# A nanobody against an EfeO-type cupredoxin-like domain

The surface covered by this nanobody (VHH) was a patch of loops and adjoining strands on an EfeO-type cupredoxin-like domain-containing protein from Lactobacillales. None of the binders was made or assayed, so all structures and outcomes here are computed.

Target sequence: MNENKQTVNVTVAGGYQPSVIKLKQGVPAEINFKRINDQGCLDVVHSNELGFSEELPVNVTKTVQVPTDQAGEFGFSCGMDMFKGKVEVI

Starting binder: EVQLQASGGGLVQPGGSLRLSCAASGIIISSYFMSWYRQAPGKQREVVATINLDGELQYQDSVEGRFTISRDMAKNTVYLQMNSLKPEDTAVYFCNAVDVTDSGTEYWGQGTQVTVSS

In silico complex, binder last:
Amino acid sequence: MNENKQTVNVTVAGGYQPSVIKLKQGVPAEINFKRINDQGCLDVVHSNELGFSEELPVNVTKTVQVPTDQAGEFGFSCGMDMFKGKVEVI
Amino acid sequence: EVQLQASGGGLVQPGGSLRLSCAASGIIISSYFMSWYRQAPGKQREVVATINLDGELQYQDSVEGRFTISRDMAKNTVYLQMNSLKPEDTAVYFCNAVDVTDSGTEYWGQGTQVTVSS
Repeated sequence: MNENKQTVNVTVAGGYQPSVIKLKQGVPAEINFKRINDQGCLDVVHSNELGFSEELPVNVTKTVQVPTDQAGEFGFSCGMDMFKGKVEVI
Repeated sequence: EVQLQASGGGLVQPGGSLRLSCAASGIIISSYFMSWYRQAPGKQREVVATINLDGELQYQDSVEGRFTISRDMAKNTVYLQMNSLKPEDTAVYFCNAVDVTDSGTEYWGQGTQVTVSS
């Protein structure tokens, strides 16, 4: 059992729920994105700061690895940058 | 039966203001992902503003600073205060509710027309 891994589930449904994700520095982390409807420009989620870009088909869970070696606030957004989320590493 | 009743649209001059209301019945708005969308003629529906279950607000870049989403729990109503309106804000505005805790059941209101024209 890997009790030190941080796994956060984000529902994508015309926005991100939750849109603010708090992670502990130095603990491996991943985000599971699951898009549950086709509303909005949310068919892609990406972050230059966190180093991921994923297509989000409806009802398919996509997992990204999130670096946690640096504390701070790092953004992610939809493909047109209309919806935004934030990762806080502390 | 779930209903989202949007109102408050109208004809307004550029620089004017409108307040849209979305009265909900059959759901408790604090338990849903609530959004305003808009659709201009010949364009795809686009999200304008959202308030998630934790009360966090997000806005499309083109309306940030001009529009404010809010809610009144006592009236089970979501609002969109639209200030400094521009012709490009002309659209039908829709209220949307999504249950993010199950299969993502969503509800749409009827639209309310906003027209910004001199």

Numbering runs sequentially along each chain, without an antibody scheme. The target presented a glycine-containing loop from A13 to S19, a second loop bearing I36, N37 and Q39, and a stretch comprising M82, F83 and K84. Initially, the binder's CDR1 and CDR2 lay along the first loop, CDR3 reached the second, and framework residues covered M82 and F83.

Every edit was made in the binder. Each trial was compared with the parent sequence, the best design up to that point.

## CDR2 and the neighbouring binder loops

In trial 1, L53I/D102L was predicted to spare affinity for the target, and the parent sequence was kept. L53, in CDR2, had rested against target Q17 and hydrogen-bonded to it through the backbone, whereas isoleucine only grazed it. Position 102, in CDR3, made no lasting contact as either residue.

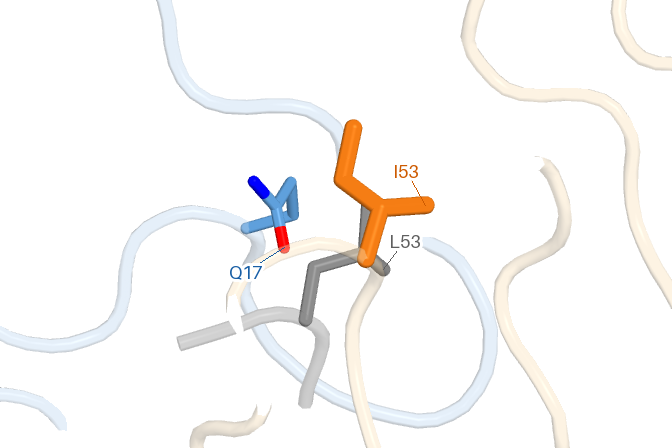
L53I beside target Q17, with the old side chain in gray, the new one in orange and target residues in blue. Throughout, dashed lines are the polar contacts of just the one model drawn; the text goes by what most predictions agree on, which may be fewer bonds.

With E56D/V98A in trial 2, the modelled interaction was essentially undisturbed, and neither edit was retained. The shorter acid at CDR2 position 56 kept the hydrogen bond to target S19 but no longer reached V20. In CDR3, alanine gave up valine's contact with target I36. New hydrogen bonds from binder Y37 and E106 to target Q39 may have offset these losses.

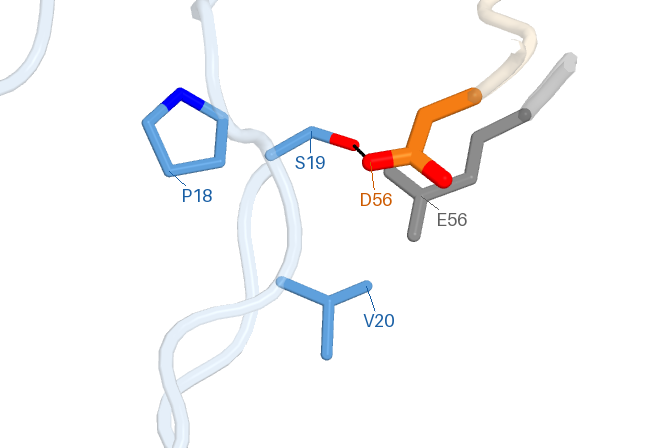
E56D with target P18, S19 and V20.

When the binder took on F33Y/Q58R in trial 3, its predicted engagement was impaired, and the pair was dropped. F33, in CDR1, had lain over target G14, G15 and Q17, while Q58, in CDR2, had hydrogen-bonded to the backbone of target K84. The variant could not be placed reliably. Either an added hydroxyl or a positive charge near that lysine might have been responsible.

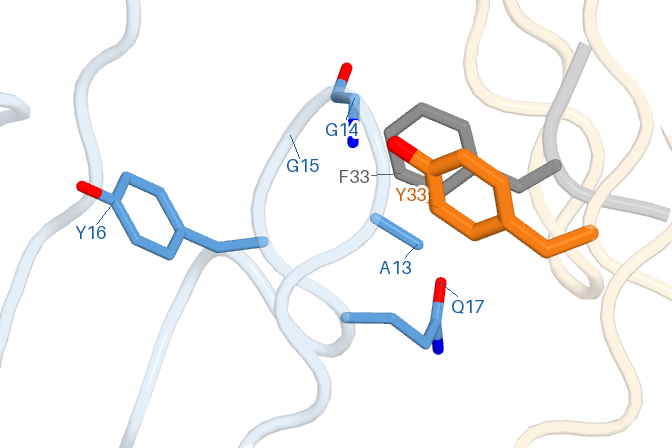
F33Y with the target loop from A13 to Q17.

Carrying E106T in trial 4, the binder formed a predicted interaction that roughly matched that of the parent sequence, which stayed in place. The CDR3 glutamate had hydrogen-bonded to target N37, and the shorter threonine only brushed it. That bond apparently contributed little in this setting.

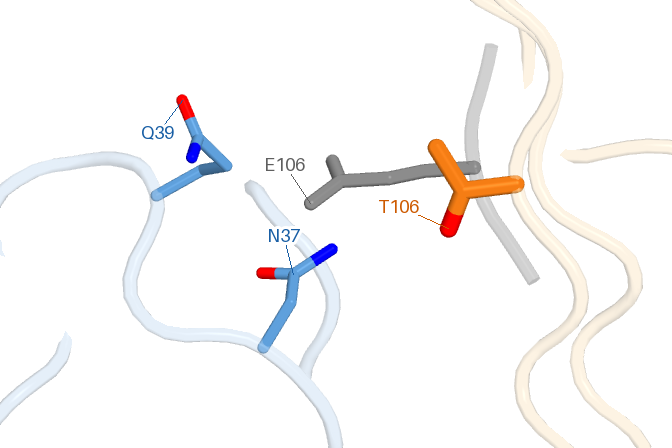
E106T with target N37 and Q39.

Introducing L53I/Q58F in trial 5 weakened predicted binding, and the edits were set aside. No dependable pose showed what became of the contacts with target Q17 and K84. Since L53I had been tolerated in trial 1, suspicion fell on F58, whose ring could not reproduce glutamine's hydrogen bond, though it was not tried alone.

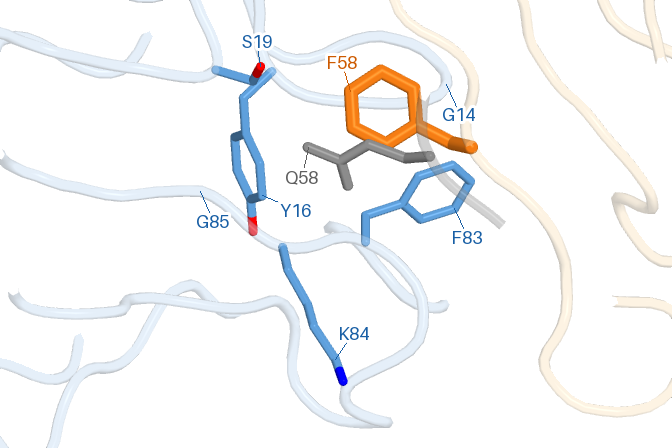
Q58F with target residues including Y16, S19, F83 and K84.

## Around the target's glycine loop

In trial 6, S35D compromised predicted affinity and was discarded. This CDR1 serine had just reached target G14, and the aspartate variant had no reliable pose. A carboxylate enclosed there would probably have shed water without finding a compensating partner.

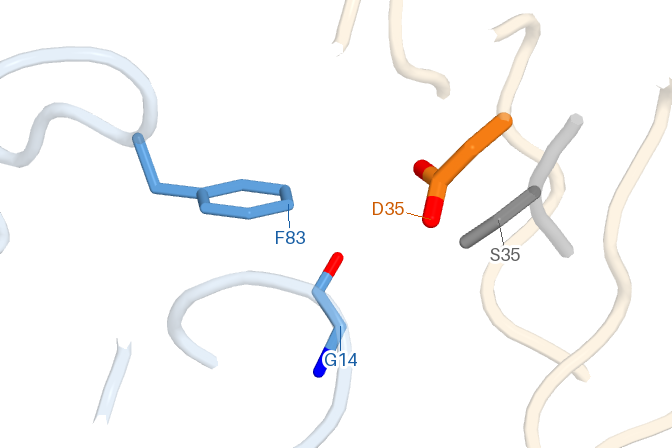
S35D with target G14 and F83.

After V98M in trial 7, the computed interaction was largely undisturbed, and valine was kept. The flexible methionine retained target I36 and also reached A13 and N37. Meanwhile, binder Q58 moved its hydrogen bond from the backbone of target K84 to that of Y16. The wider contact brought no net benefit.

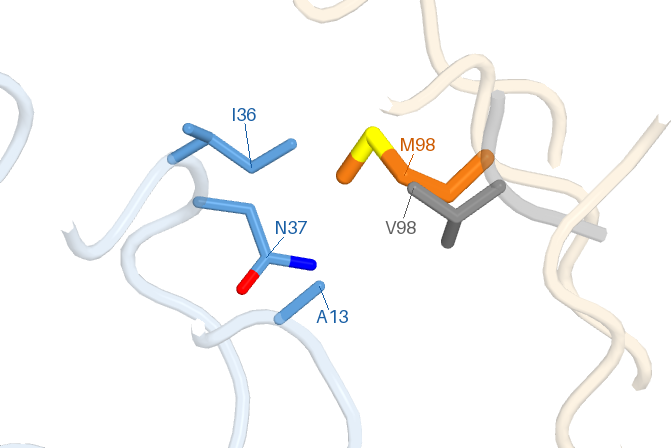
V98M with target A13, I36 and N37.

Once the binder took on S35P/D54R in trial 8, its expected engagement was preserved, leaving the parent sequence unchanged. Proline sat lightly against target A13 and G14, suggesting that a compact, uncharged residue could fit at 35. In CDR2, arginine leaned on target P18, which aspartate had only skimmed, but binder F33 lost target Q17 and binder Q58 lost its bond to target K84.

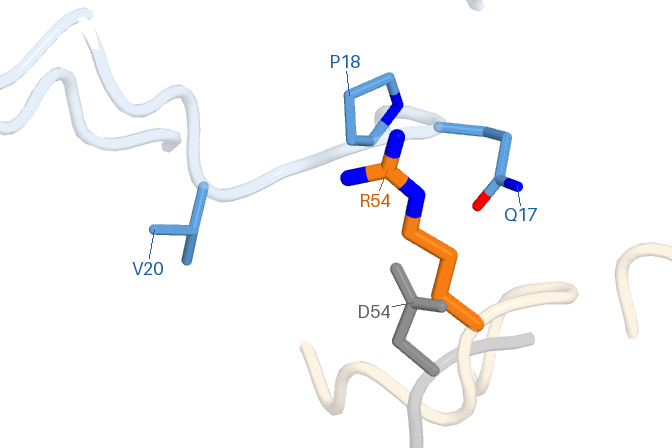
D54R with target Q17, P18 and V20.

Carrying S35R/L53A in trial 9, the binder had a weaker predicted interaction than the parent sequence and was not pursued. Its pose was uncertain. Arginine put bulk and charge where serine had approached target G14, while alanine removed most of the side chain that had covered target Q17. Either could have accounted for the decline.

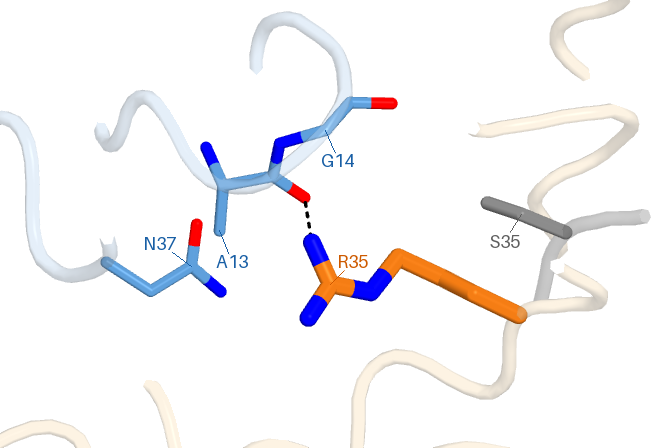
S35R with target A13, G14 and N37.

Introducing N52D/L53I in trial 10 greatly improved predicted binding, and this variant became the parent sequence. N52, in CDR2, had hydrogen-bonded to target Q17. Aspartate still lay against Q17 but bonded to both the side chain and backbone of target S19, a good match for a carboxylate that can accept from a hydroxyl and a backbone NH. I53 maintained leucine's packing and backbone bond with target Q17.

Elsewhere, binder Y37 shifted from target Q39 onto F83, binder V47 met target M82, and the backbone of binder G104 bonded to target N37, while binder Q58 released its bond to target K84. The neutral result with L53I in trial 1 pointed toward D52 as the main contributor, but N52D was never isolated.

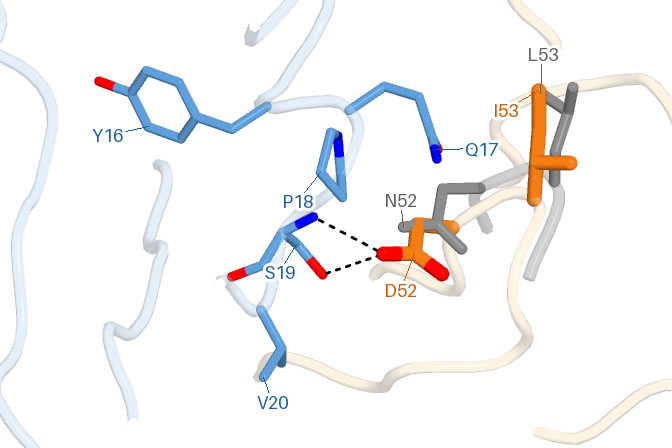
N52D/L53I with the target segment from Y16 to V20.

## CDR3 and the target's N37 and Q39

In trial 11, V98H/E106R severely compromised predicted affinity and was rejected. In the new parent sequence, V98 rested on target A13, and E106 lay at the fringe of target N37 and Q39. The variant gave no trustworthy pose, so the effect of a polar ring at 98 could not be separated from that of a long cation at 106.

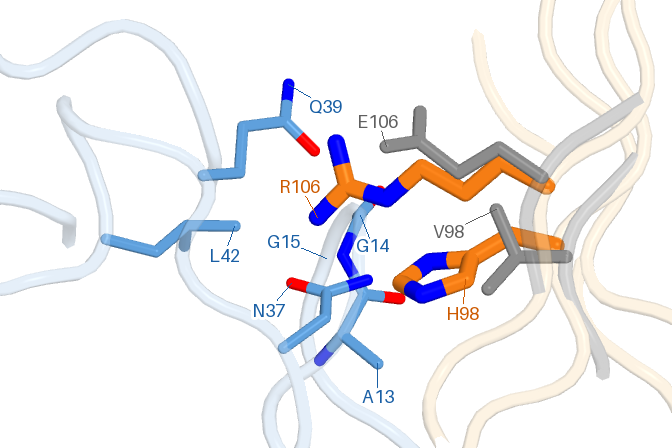
V98H/E106R laid onto the earlier design's pose, with target residues including A13, G14, N37 and Q39.

Due to E106T in trial 12, the modelled interaction was reinforced, and the edit joined the parent sequence. Where glutamate had made only glancing contact, threonine hydrogen-bonded to both target N37 and Q39. Binder N96 also gained a bond to target Q39, and binder Q58 settled against target S19. The same edit had been neutral in trial 4, so N52D/L53I had probably positioned the binder where a short hydroxyl side chain could reach these amides.

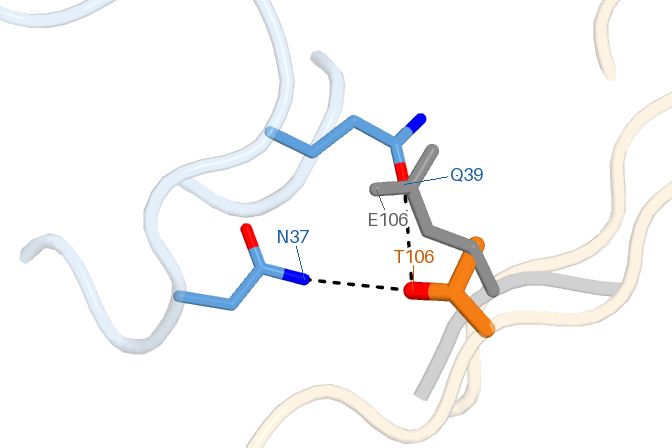
E106T with target N37 and Q39.

When the binder took on D52Y/V100W in trial 13, its predicted engagement was badly impaired, and both edits were abandoned. D52 had bonded to target S19, and V100, in CDR3, had rested on target Q17. No credible pose emerged with the large rings, which may have crowded this loop as well as removing the carboxylate.

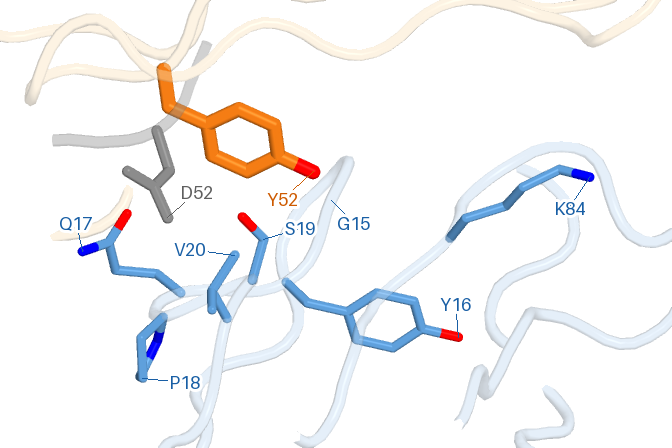
D52Y with the target segment from G15 to V20, and K84.

Carrying V98W in trial 14, the binder formed a weaker predicted interaction than the parent sequence, which was retained. Valine had contacted target A13, whereas tryptophan spread along the target from T11 to Q17. However, binder Y37 and N96 lost their hydrogen bonds to target Q39, and binder Q58 left target S19. The ring seemed to gain its surface by displacing better contacts.

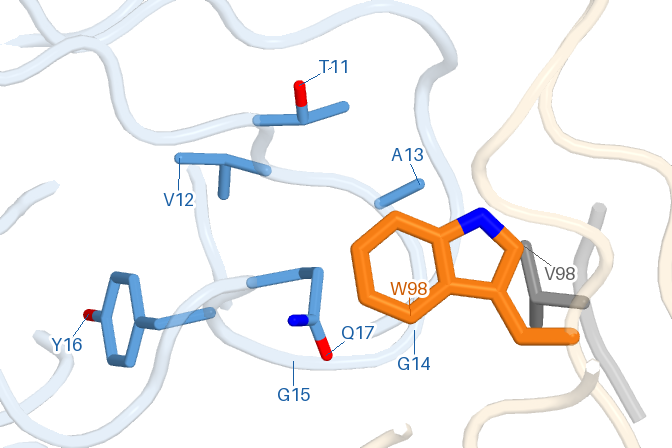
V98W with the target segment from T11 to Q17.

## Binder residues facing target G15 to S19

Introducing F33D in trial 15 sharply weakened predicted binding, so phenylalanine stayed. Its ring had covered target G15 and Q17, and the aspartate variant could not be positioned with confidence. Glycine leaves the backbone exposed for a flat ring to lie on, a role that a small charged group probably could not fill.

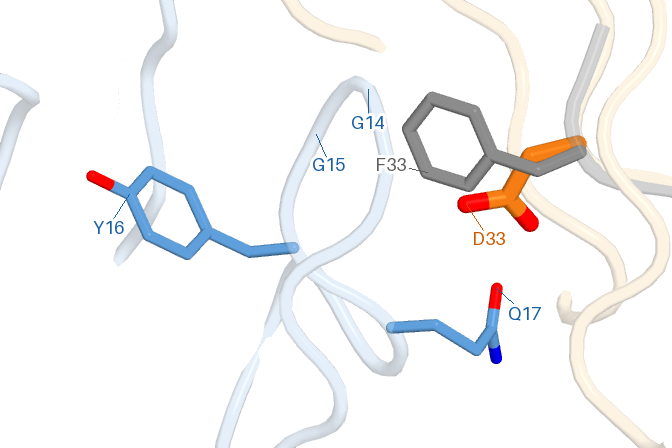
F33D laid onto the earlier design's pose, with target G14, G15, Y16 and Q17.

In trial 16, F33S heavily compromised predicted affinity and was not adopted. Serine made no persistent contact in place of the ring's packing on target G15 and Q17. Because serine is uncharged, this suggested that losing the ring was costly in itself.

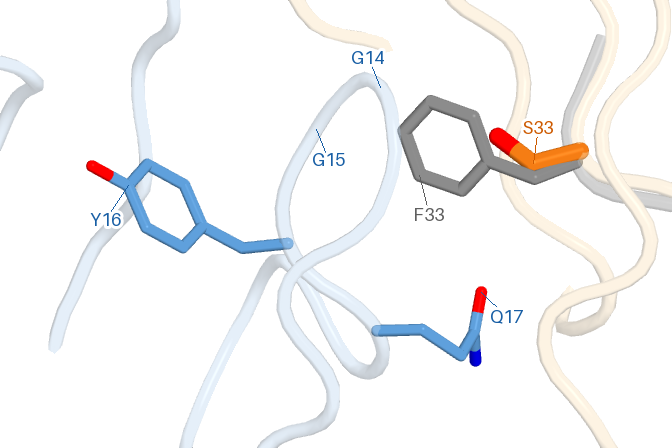
F33S with target G14, G15, Y16 and Q17.

Due to F33L/D52Q in trial 17, the computed interaction was deeply undermined, and the parent sequence stood. Leucine kept target G15 but lost Q17. Glutamine still touched target S19 but exchanged aspartate's hydrogen bonds there for a bond to the backbone of target Y16, and binder D54 lost its bond to target Q17. Both edits removed contacts, and their shares of the loss were unresolved.

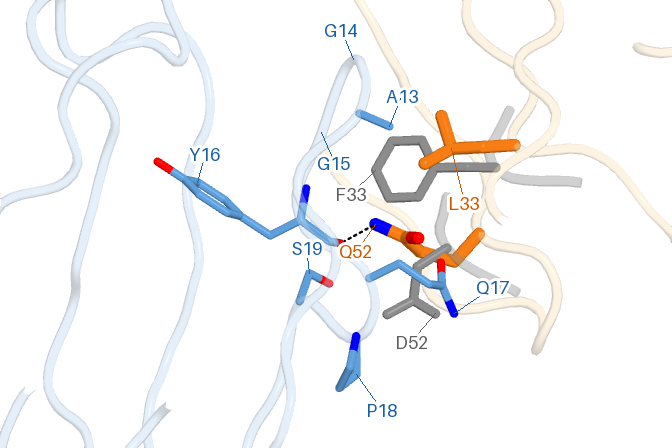
F33L/D52Q with the target loop from A13 to S19.

When the binder took on D52Y alone in trial 18, its predicted engagement was greatly impaired, and aspartate was kept. Tyrosine lay against target G15 and S19 and bonded to the backbone of target K84. Aspartate's hydrogen bonds to target S19 disappeared, as did those from binder I53 and D54 to target Q17. The ring had apparently disrupted the CDR2 network, and this edit was enough to cause a large decline without V100W.

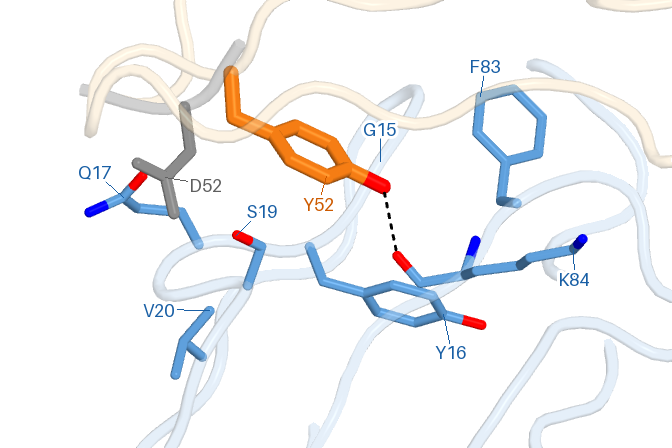
D52Y with target residues including G15, Q17, S19 and K84.

## What the target wants from a binder

The best design carried N52D/L53I/E106T. It had a confidently modelled interface and was predicted to bind far better than the starting nanobody.

Final binder: EVQLQASGGGLVQPGGSLRLSCAASGIIISSYFMSWYRQAPGKQREVVATIDIDGELQYQDSVEGRFTISRDMAKNTVYLQMNSLKPEDTAVYFCNAVDVTDSGTTYWGQGTQVTVSS

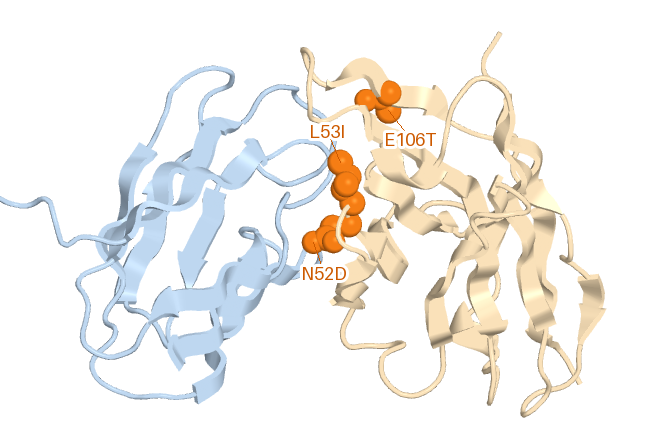
The final complex, with the target in pale blue, the binder in pale orange and the side chains that differ from the start as orange spheres.

The predictions favored phenylalanine at binder position 33 to cover target G15 and Q17, and a short carboxylate at 52 to bond with target S19, accompanied by I53 and D54 against target Q17. With that CDR2 arrangement in place, they favored threonine at 106 for target N37 and Q39. Position 98 suited a modest nonpolar side chain, and position 35 a compact, uncharged one. Binder Y37 and V47 against the target's M82/F83 patch, and the salt bridge from binder D61 to target K84, also belonged to the final interface, although no trial edited them.

The predictions argued against small polar residues at 33, aspartate at 35, tyrosine at 52 and tryptophan at 98. Arginine or phenylalanine at 58 and arginine at 35 or 106 were also suspect, but appeared only in paired edits. Overall, the modelled target preferred a ring over its glycine loop and short, well-placed hydrogen-bonding groups nearby to bulky side chains that simply touched more surface.